Engineer: The target is a PadR family transcriptional regulator from Ignisphaera.

Target sequence: MVWPLRREFELNTVLGILYALSKGPAHGYEIMKRVREEFGFPKSPGVLYPALRKLLSVGYIEVAEEIRRGGRHLRVYRITDAGVKVLSEHMNRVEELKRVARGFKIFDEVGGNRLKEAIFRVVEILPSARREDIEELRSAINSFVEFLESFRKKMLSRSE

Starting minibinder sequence: ESYAELEEKAIDALDAIYQASKDPKIKKGVEGLFLFMQHSNSNDDDDDDDDKEELRRFLRLFEAIYEALVQ

Computed backbone of the complex, before any changes:
């Protein structure tokens, strides 16, 4: 389900935080690190901390400890019983998010980021491309798509 | 401009593409683009500037797609 896309992204972030805290209390930086390692997102504190505030407000997490160091407050969060219940009701989605993240890690390992970079660079210069250059690109894209579709079909026939 | 603000803009642009089209193939493509953006990593974990620049590239792509659809 993609729509609304913002709500889906927010739900995934919330579930990632709950899952990370189900493994033990943690402060915000460590939560972000756990979620990124497991799910690949979020990538910034600006996404994480609004989600933490929402989870606090609805009682799915709580501040377990507050430590003062050099004039700063370090908040350690933990999941509540209500948060554990919500997480347990959505474990199918959590496992799906983990599986997708593993797929993207493998894709990146086999050159996926290089492919992405190449595509972005081509798009940037397409406005100056001639018709014959565009036709050559179309042919290459069609061949690559056919390869990818064949690869996927082969994988699905093995895994059933 | 922060990473979060850029990411919000990129998601809004994807929403705009989704709403502008009735073609199921385009709507499915938007779902794929979201996953690519969400899971896209720079190879340098601590370089926020690289992450922001990558996100700007996605935003420019999404804006170009939207403009092509509404022409």
């Amino acid at each position: 389900m993609v729509w609304p896309l913002r709500r889906e992204f927010e739900l995934n972030t919330v579930l990632g935080i709950l899952y990370a805290l189900s493994k033990g209390p943690a402060h915000g930086y460590e939560i972000m690190k756990r979620v990124r390692e497991e799910f690949g997102f979020p990538k910034s504190p600006g996404v994480l901390y609004p989600a933490l505030r929402k989870l606090l407000s609805v009682g799915y997490i709580e501040v377990a400890e507050e430590i003062r160091r050099g004039g700063r407050h370090l908040r350690v969060y933990r999941i509540t019983d209500a948060g554990v219940k919500v997480l347990s009701e959505h474990m199918n989605r959590v496992e799906e998010l983990k599986r997708v993240a593993r797929g993207f890690k493998i894709f990146d390992e086999v050159g996926g980021n290089r492919l992405k970079e190449a595509i972005f660079r081509v798009v940037e210069i397409l406005p100056s491309a001639r018709r014959e250059d565009i036709e050559e690109l179309r042919s290459a894209i069609n061949s690559f798509v056919e390869f990818l579709e064949s690869f996927r079909k082969k994988m699905l026939s093995r895994s059933e | 401009e922060s990473y979060a603000e850029l990411e919000e803009k990129a998601i809004d642009a994807l929403d705009a593409i989704y709403q502008a089209s009735k073609d199921p193939k385009i709507k499915k493509g938007v779902e794929g683009l979201f996953l690519f953006m969400q899971h896209s990593n720079s190879n340098d974990d601590d370089d926020d500037d690289d992450d922001k620049e990558e996100l700007r590239r996605f935003l420019r792509l999404f804006e170009a797609i939207y403009e092509a659809l509404v022409q």

Analyst: The structures and binding outcomes here are all predictions, with no measurements behind them.

Engineer: How would N41S, in a binder loop, change the interaction with the target?

Analyst: It likely wouldn't change predicted binding, so N41 stays. The asparagine only grazes target G40, K43, N113 and K116. Serine hydrogen bonds to target D108 and N113, but those bonds bring no evident advantage.

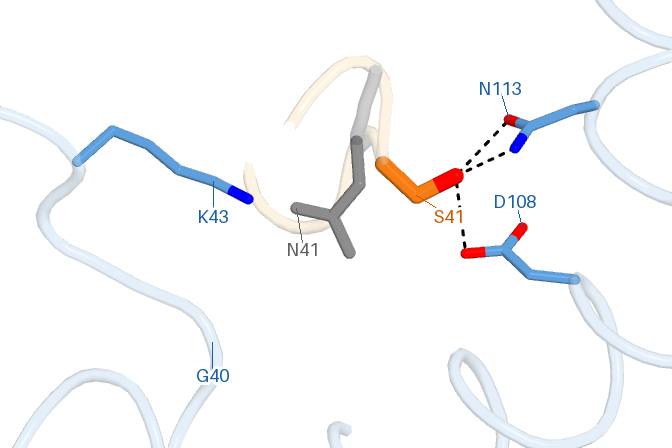
N41S near target G40, K43, D108 and N113, with the old side chain gray, the new one orange and target residues blue. In every panel, a dashed line is a polar contact in that particular model; some don't hold up in repeat predictions, and the text doesn't count them.

Engineer: Any binding benefit from E31Y, in the binder's helix 2?

Analyst: Yes, a predicted benefit, and it is carried forward. Glutamate has no steady partner, whereas tyrosine rests against target L5 and E8. Covering the leucine and removing a negative charge near that target glutamate plausibly outweigh the loss of binder R60's salt bridge to target E124.

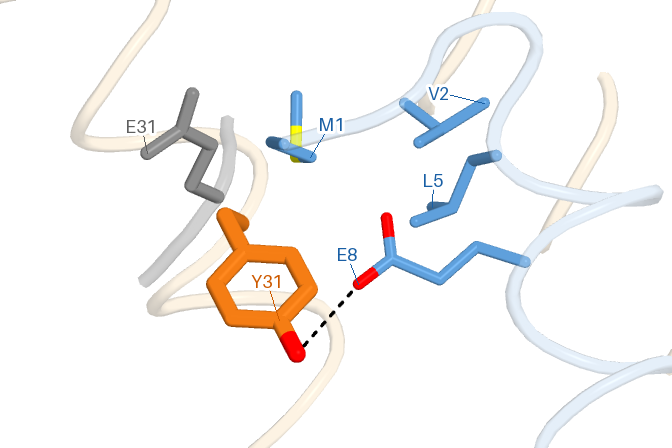
E31Y with target M1, V2, L5 and E8.

Engineer: Does the F36Y variant, also in helix 2, bind less or more avidly than the best design so far?

Analyst: Less avidly, by prediction, so F36 stays. Both rings contact target F104 and F107, and tyrosine also reaches K116. Binder R60 regains its salt bridge, but binder D15 and V30 lose target W3. The added hydroxyl may be poorly suited to this aromatic patch.

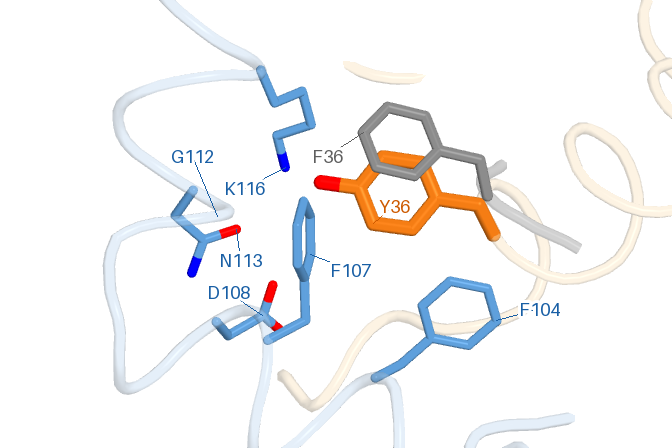
F36Y with target F104, F107, D108 and K116.

Engineer: Rate L14V, in helix 1: helps, hurts, or neutral?

Analyst: Neutral in the predictions, and it isn't kept. Either side chain meets target L5. Binder D15 trades its hydrogen bond to target W3 for bonds to the backbone of L5 and R6, while binder Y18 and V30 leave W3. These shifts may cancel out.

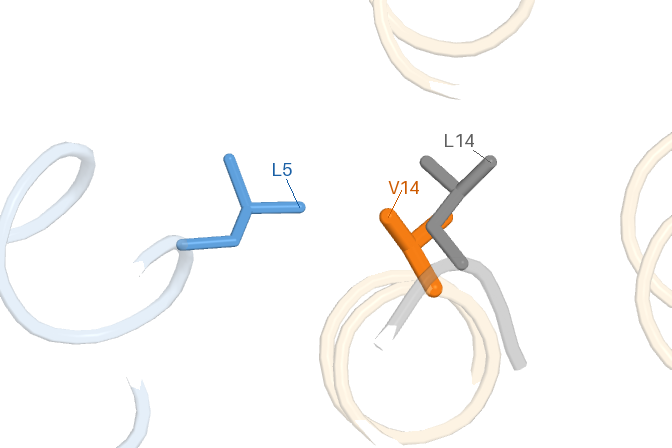
L14V beside target L5.

Engineer: Relative to the best design so far, is R57Y, in helix 3, a tighter or a looser binder?

Analyst: Looser, as modelled, so it is dropped. Arginine forms a salt bridge with target E117 and lies against F120. Tyrosine keeps F120 and hydrogen bonds to target E124, but gives up the salt bridge, and binder V30 loses target W3. This trial can't separate lost charge from added bulk.

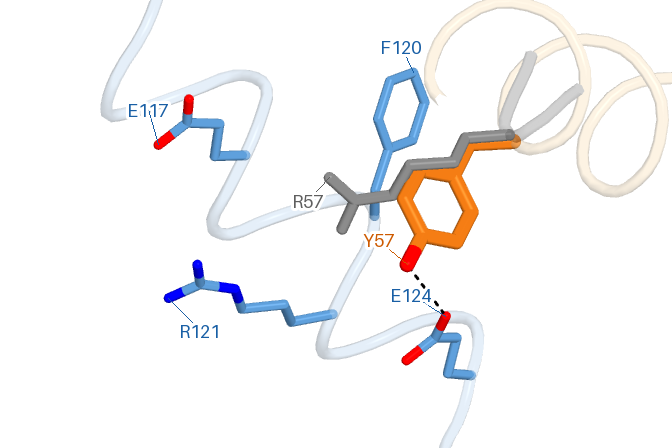
R57Y with target E117, F120, R121 and E124.

Engineer: How would V30M/Q38A, both in helix 2, change the interaction?

Analyst: The pair is predicted to weaken it, and neither is kept. Beforehand, binder V30 touches target W3, and binder Q38 sits against target F9 and F41. The variant can't be placed reliably on the target, so its contacts are unknown, and neither mutation can be blamed alone.

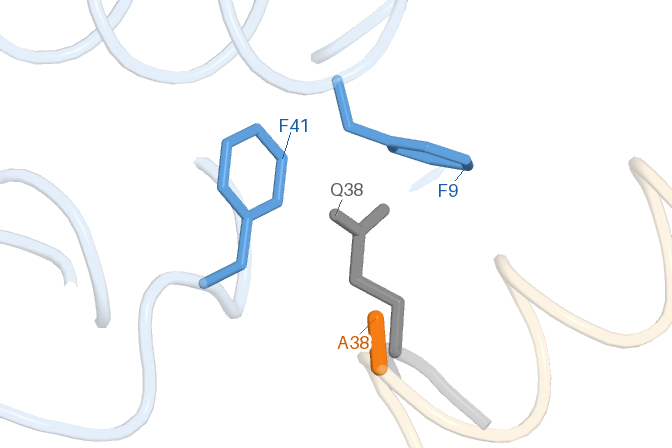
Q38A with target F9 and F41.

Engineer: Any binding benefit from F34A, in helix 2?

Analyst: No benefit and no harm are predicted, so F34 remains. Alanine still touches target L5 and F9. Binder M37 picks up F9 as binder E7 loses it, which suggests that neighbours can compensate for the missing ring.

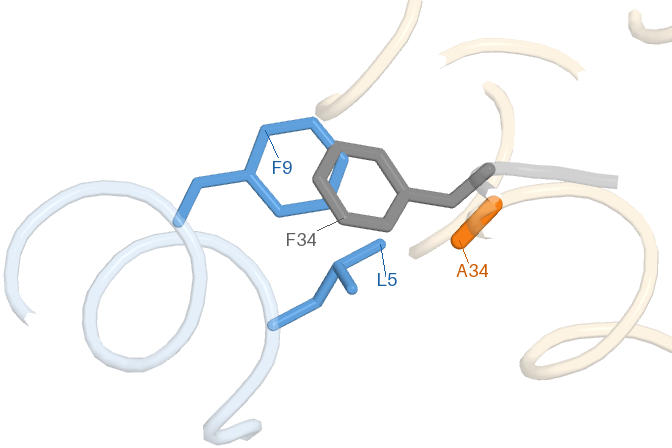
F34A with target L5 and F9.

Engineer: Does Y3K/H39F, in helices 1 and 2, bind less or more avidly than the best design so far?

Analyst: Far more avidly, by prediction, and both mutations are carried forward. Binder Y3 lies against target K43 and S44; lysine keeps S44 and hydrogen bonds to the K43 backbone. Binder H39 contacts target V100, A101 and F104, and phenylalanine adds target F41. A nonpolar ring probably suits that hydrophobic pocket better than histidine, though the gain belongs to the pair.

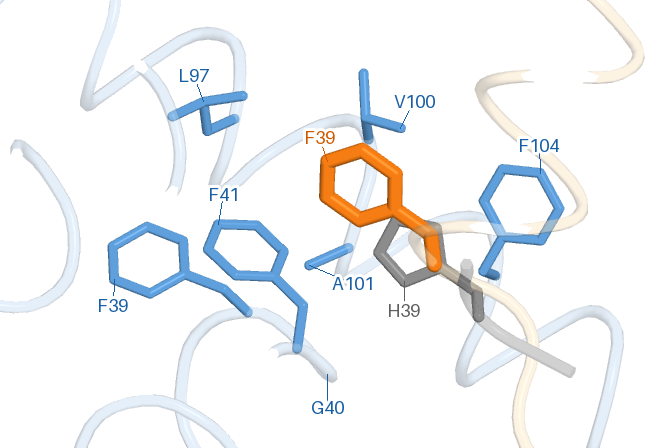
H39F with target F41, L97, V100, A101 and F104.

Engineer: Rate F34Y: helps, hurts, or neutral?

Analyst: It hurts predicted binding badly and is dropped. Binder F34 touches target L5, E8 and F9, while tyrosine retains only F9. Binder E7 shifts from target F9 toward K43 and S44, and binder I11 loses target L5. Since alanine is tolerated, the likely trouble is accommodating the extra hydroxyl.

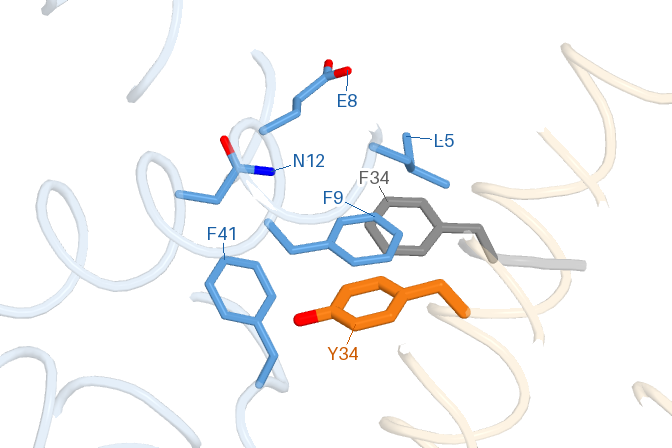
F34Y with target L5, E8, F9, N12 and F41.

Engineer: Is R57Q a tighter or a looser binder than the best design so far?

Analyst: Neither; predicted affinity is about the same, and R57 stays. Here arginine forms salt bridges with target E117 and E124 but sits near the positive R121. Glutamine sheds both attraction and repulsion while keeping target F120. Charge seems dispensable, so tyrosine's setback may reflect its shape.

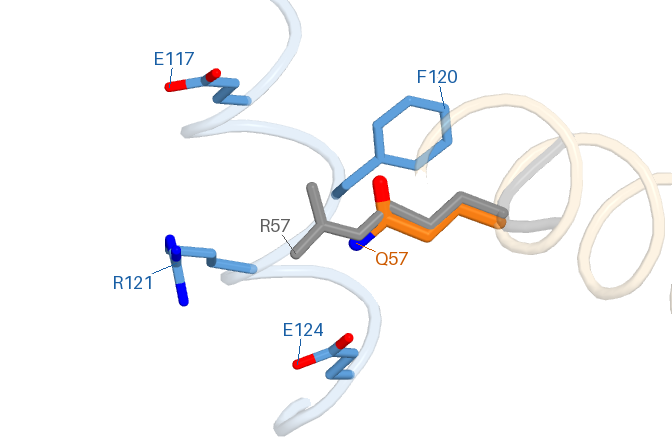
R57Q with target E117, F120, R121 and E124.

Engineer: How would E8S, in the binder's helix 1, change the interaction?

Analyst: It would strengthen it, the predictions say, and it is kept. Binder E8 lies along target R6 and forms a salt bridge with it. Serine instead hydrogen bonds to R6 through both side chain and backbone. A smaller residue may let the arginine settle closer, while binder D12 still supplies a negative partner.

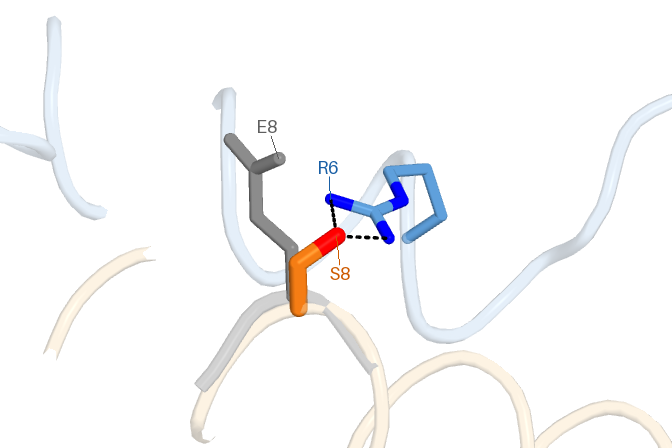
E8S beside target R6.

Engineer: With S8 in place, any binding benefit from F34Y?

Analyst: None. It's again a large predicted liability, and F34 stays. Tyrosine loses target L5 and E8, while binder E7 and I11 lose target F9 and L5, respectively. The repeat supports the idea that the hydroxyl disturbs the neighbouring helix's fit.

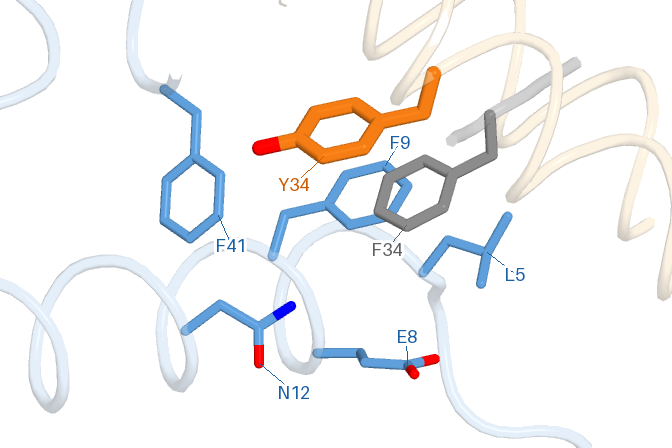
F34Y with target L5, E8, F9, N12 and F41.

Engineer: Does L14F bind less or more avidly than the best design so far?

Analyst: Far less avidly, as computed, so L14 stays. Both side chains merely brush target L5, but binder E7 loses target F9, binder I11 loses target L5, and binder S40 loses target F104. With valine tolerated, the larger ring may be disrupting how the binder's helices sit.

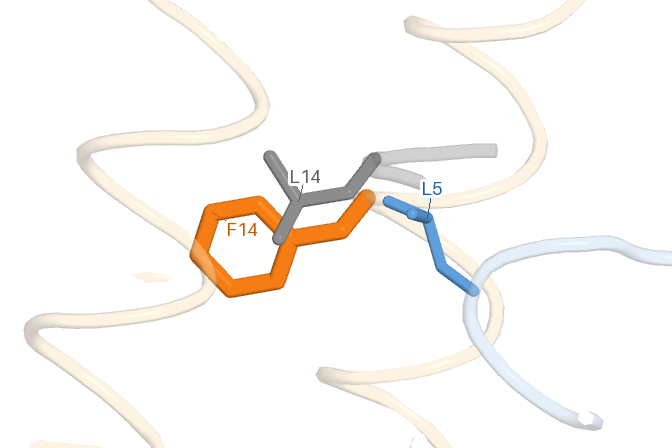
L14F beside target L5.

Engineer: Rate R57Q on the design carrying S8: helps, hurts, or neutral?

Analyst: Neutral again in the predictions, and it isn't adopted. Glutamine gives up the salt bridge to target E124 and keeps the contact with F120, suggesting that this bridge contributes little.

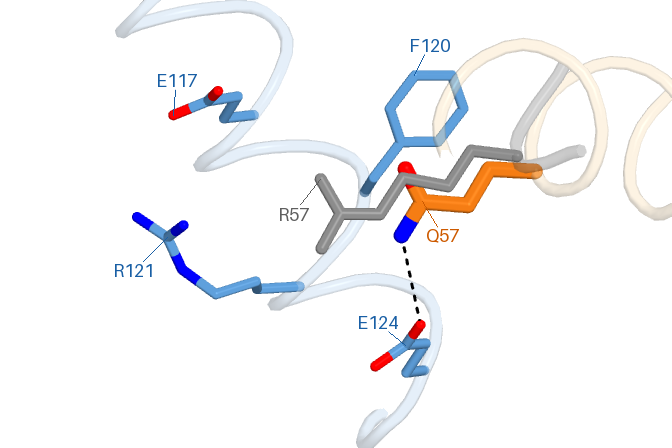
R57Q with target E117, F120, R121 and E124.

Engineer: Is L61F, in helix 3, tighter or looser than the best design so far?

Analyst: Neither; expected affinity is similar, so L61 remains. Leucine only skims target F120, and phenylalanine finds no lasting contact. The position appears peripheral.

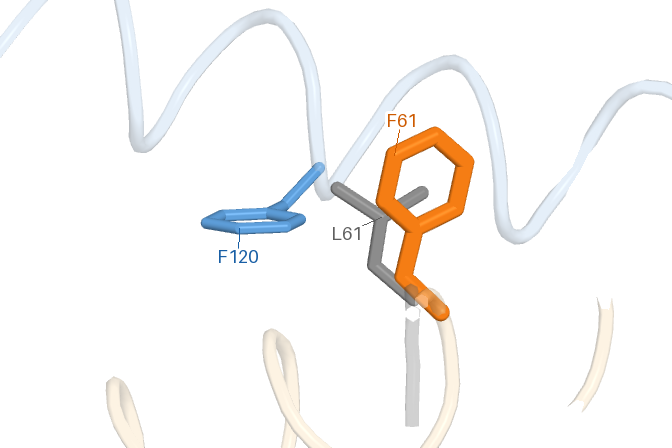
L61F near target F120.

Engineer: How would L55W, also in helix 3, change the interaction?

Analyst: It is predicted to weaken it and is dropped. Tryptophan leans on target K43, which leucine hardly reaches. However, the backbone hydrogen bond to K43 passes from binder M37 to Q38, and binder I11 and S40 lose target L5 and F104, respectively. The bulky ring may gain its contact by displacing others.

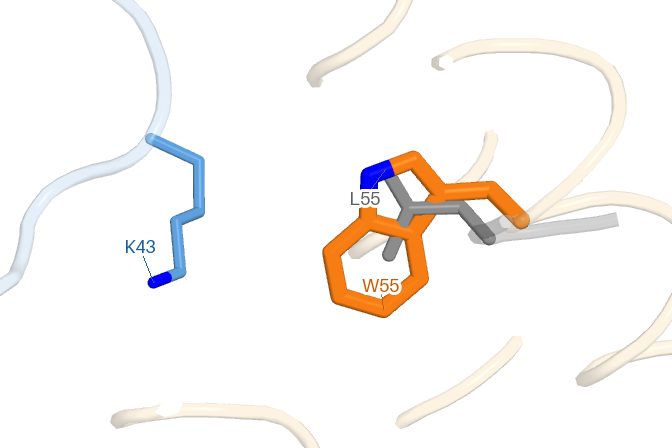
L55W beside target K43.

Engineer: Any binding benefit from F39L in the binder?

Analyst: None. It's a predicted liability, so phenylalanine stays. Leucine keeps target F41, V100 and F104 but misses A101. Nearby, binder L35 loses target F104, binder F36 loses target F107, and binder S40 loses its hydrogen bond to target K116. Hydrophobicity alone seems insufficient; the pocket probably favors the ring's size and shape.

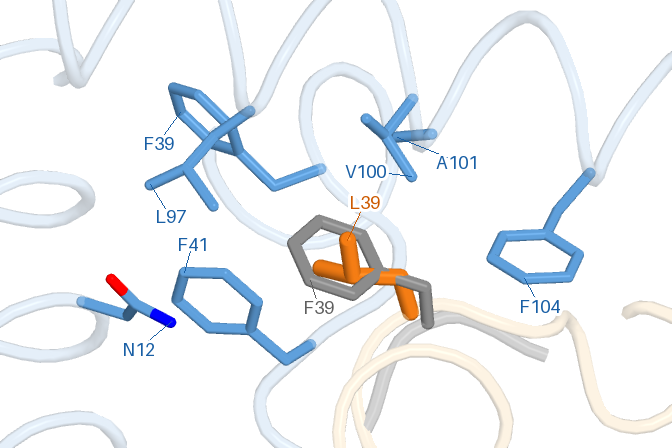
F39L with target F41, V100, A101 and F104.

Engineer: Does I11L, in helix 1, bind less or more avidly than the best design so far?

Analyst: About equally avidly, as modelled, and I11 stays. Both isomers contact target L5, R6 and F9, so the position of the branch seems to matter little.

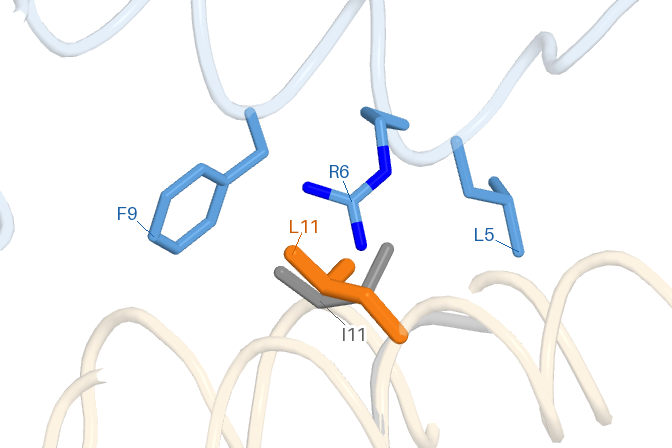
I11L with target L5, R6 and F9.

Engineer: Rate Q38K: helps, hurts, or neutral?

Analyst: It hurts predicted binding severely and is dropped. Binder Q38 nestles against target F9 and F41 and hydrogen bonds to N12. The lysine variant has no dependable modelled placement, so its contacts can't explain the result. Burying a charge between aromatic rings is one possible cost.

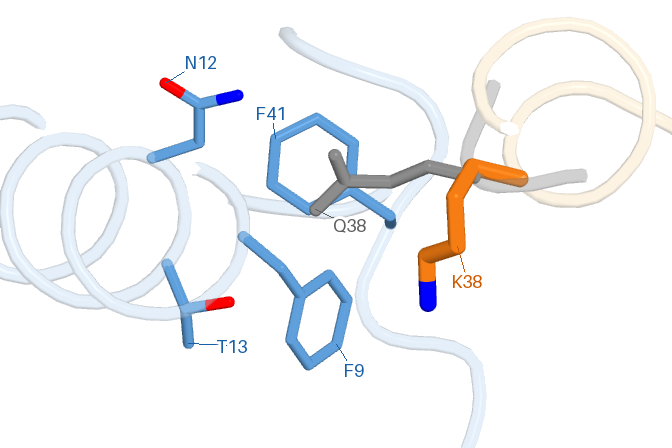
Q38K with target F9, N12, T13 and F41.

Engineer: Which design is best overall?

Analyst: The one carrying Y3K/E8S/E31Y/H39F, which is predicted to bind far better than the start, with a confidently modelled interface.

Final sequence: ESKAELESKAIDALDAIYQASKDPKIKKGVYGLFLFMQFSNSNDDDDDDDDKEELRRFLRLFEAIYEALVQ

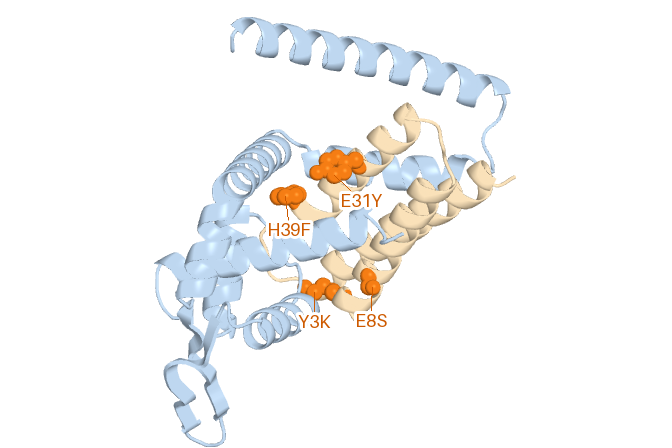
The final complex, with the target pale blue, the binder pale orange and the side chains that differ from the start as orange spheres.

Engineer: What does this target want from a binder?

Analyst: The predictions favor a largely hydrophobic face on helix 2. That means phenylalanine at binder position 39 for the pocket of target F41, V100, A101 and F104, phenylalanine at 36 against target F104 and F107, and tyrosine at 31 over target L5 and E8. Neutral glutamine suits 38, beside target F9, N12 and F41.

On helix 1, they favor serine at 8 alongside D12 to engage target R6, and isoleucine or leucine at 11. Lysine at 3 reaches the backbone of target K43, though its separate contribution is unknown.

They disfavor tyrosine at binder positions 34, 36 and 57, large rings at 14 and 55, lysine at 38 and leucine at 39. Smaller side chains are tolerated at 14 and 34, as is glutamine at 57. An added contact is most promising when it leaves the packing around target L5, F9 and F104 intact.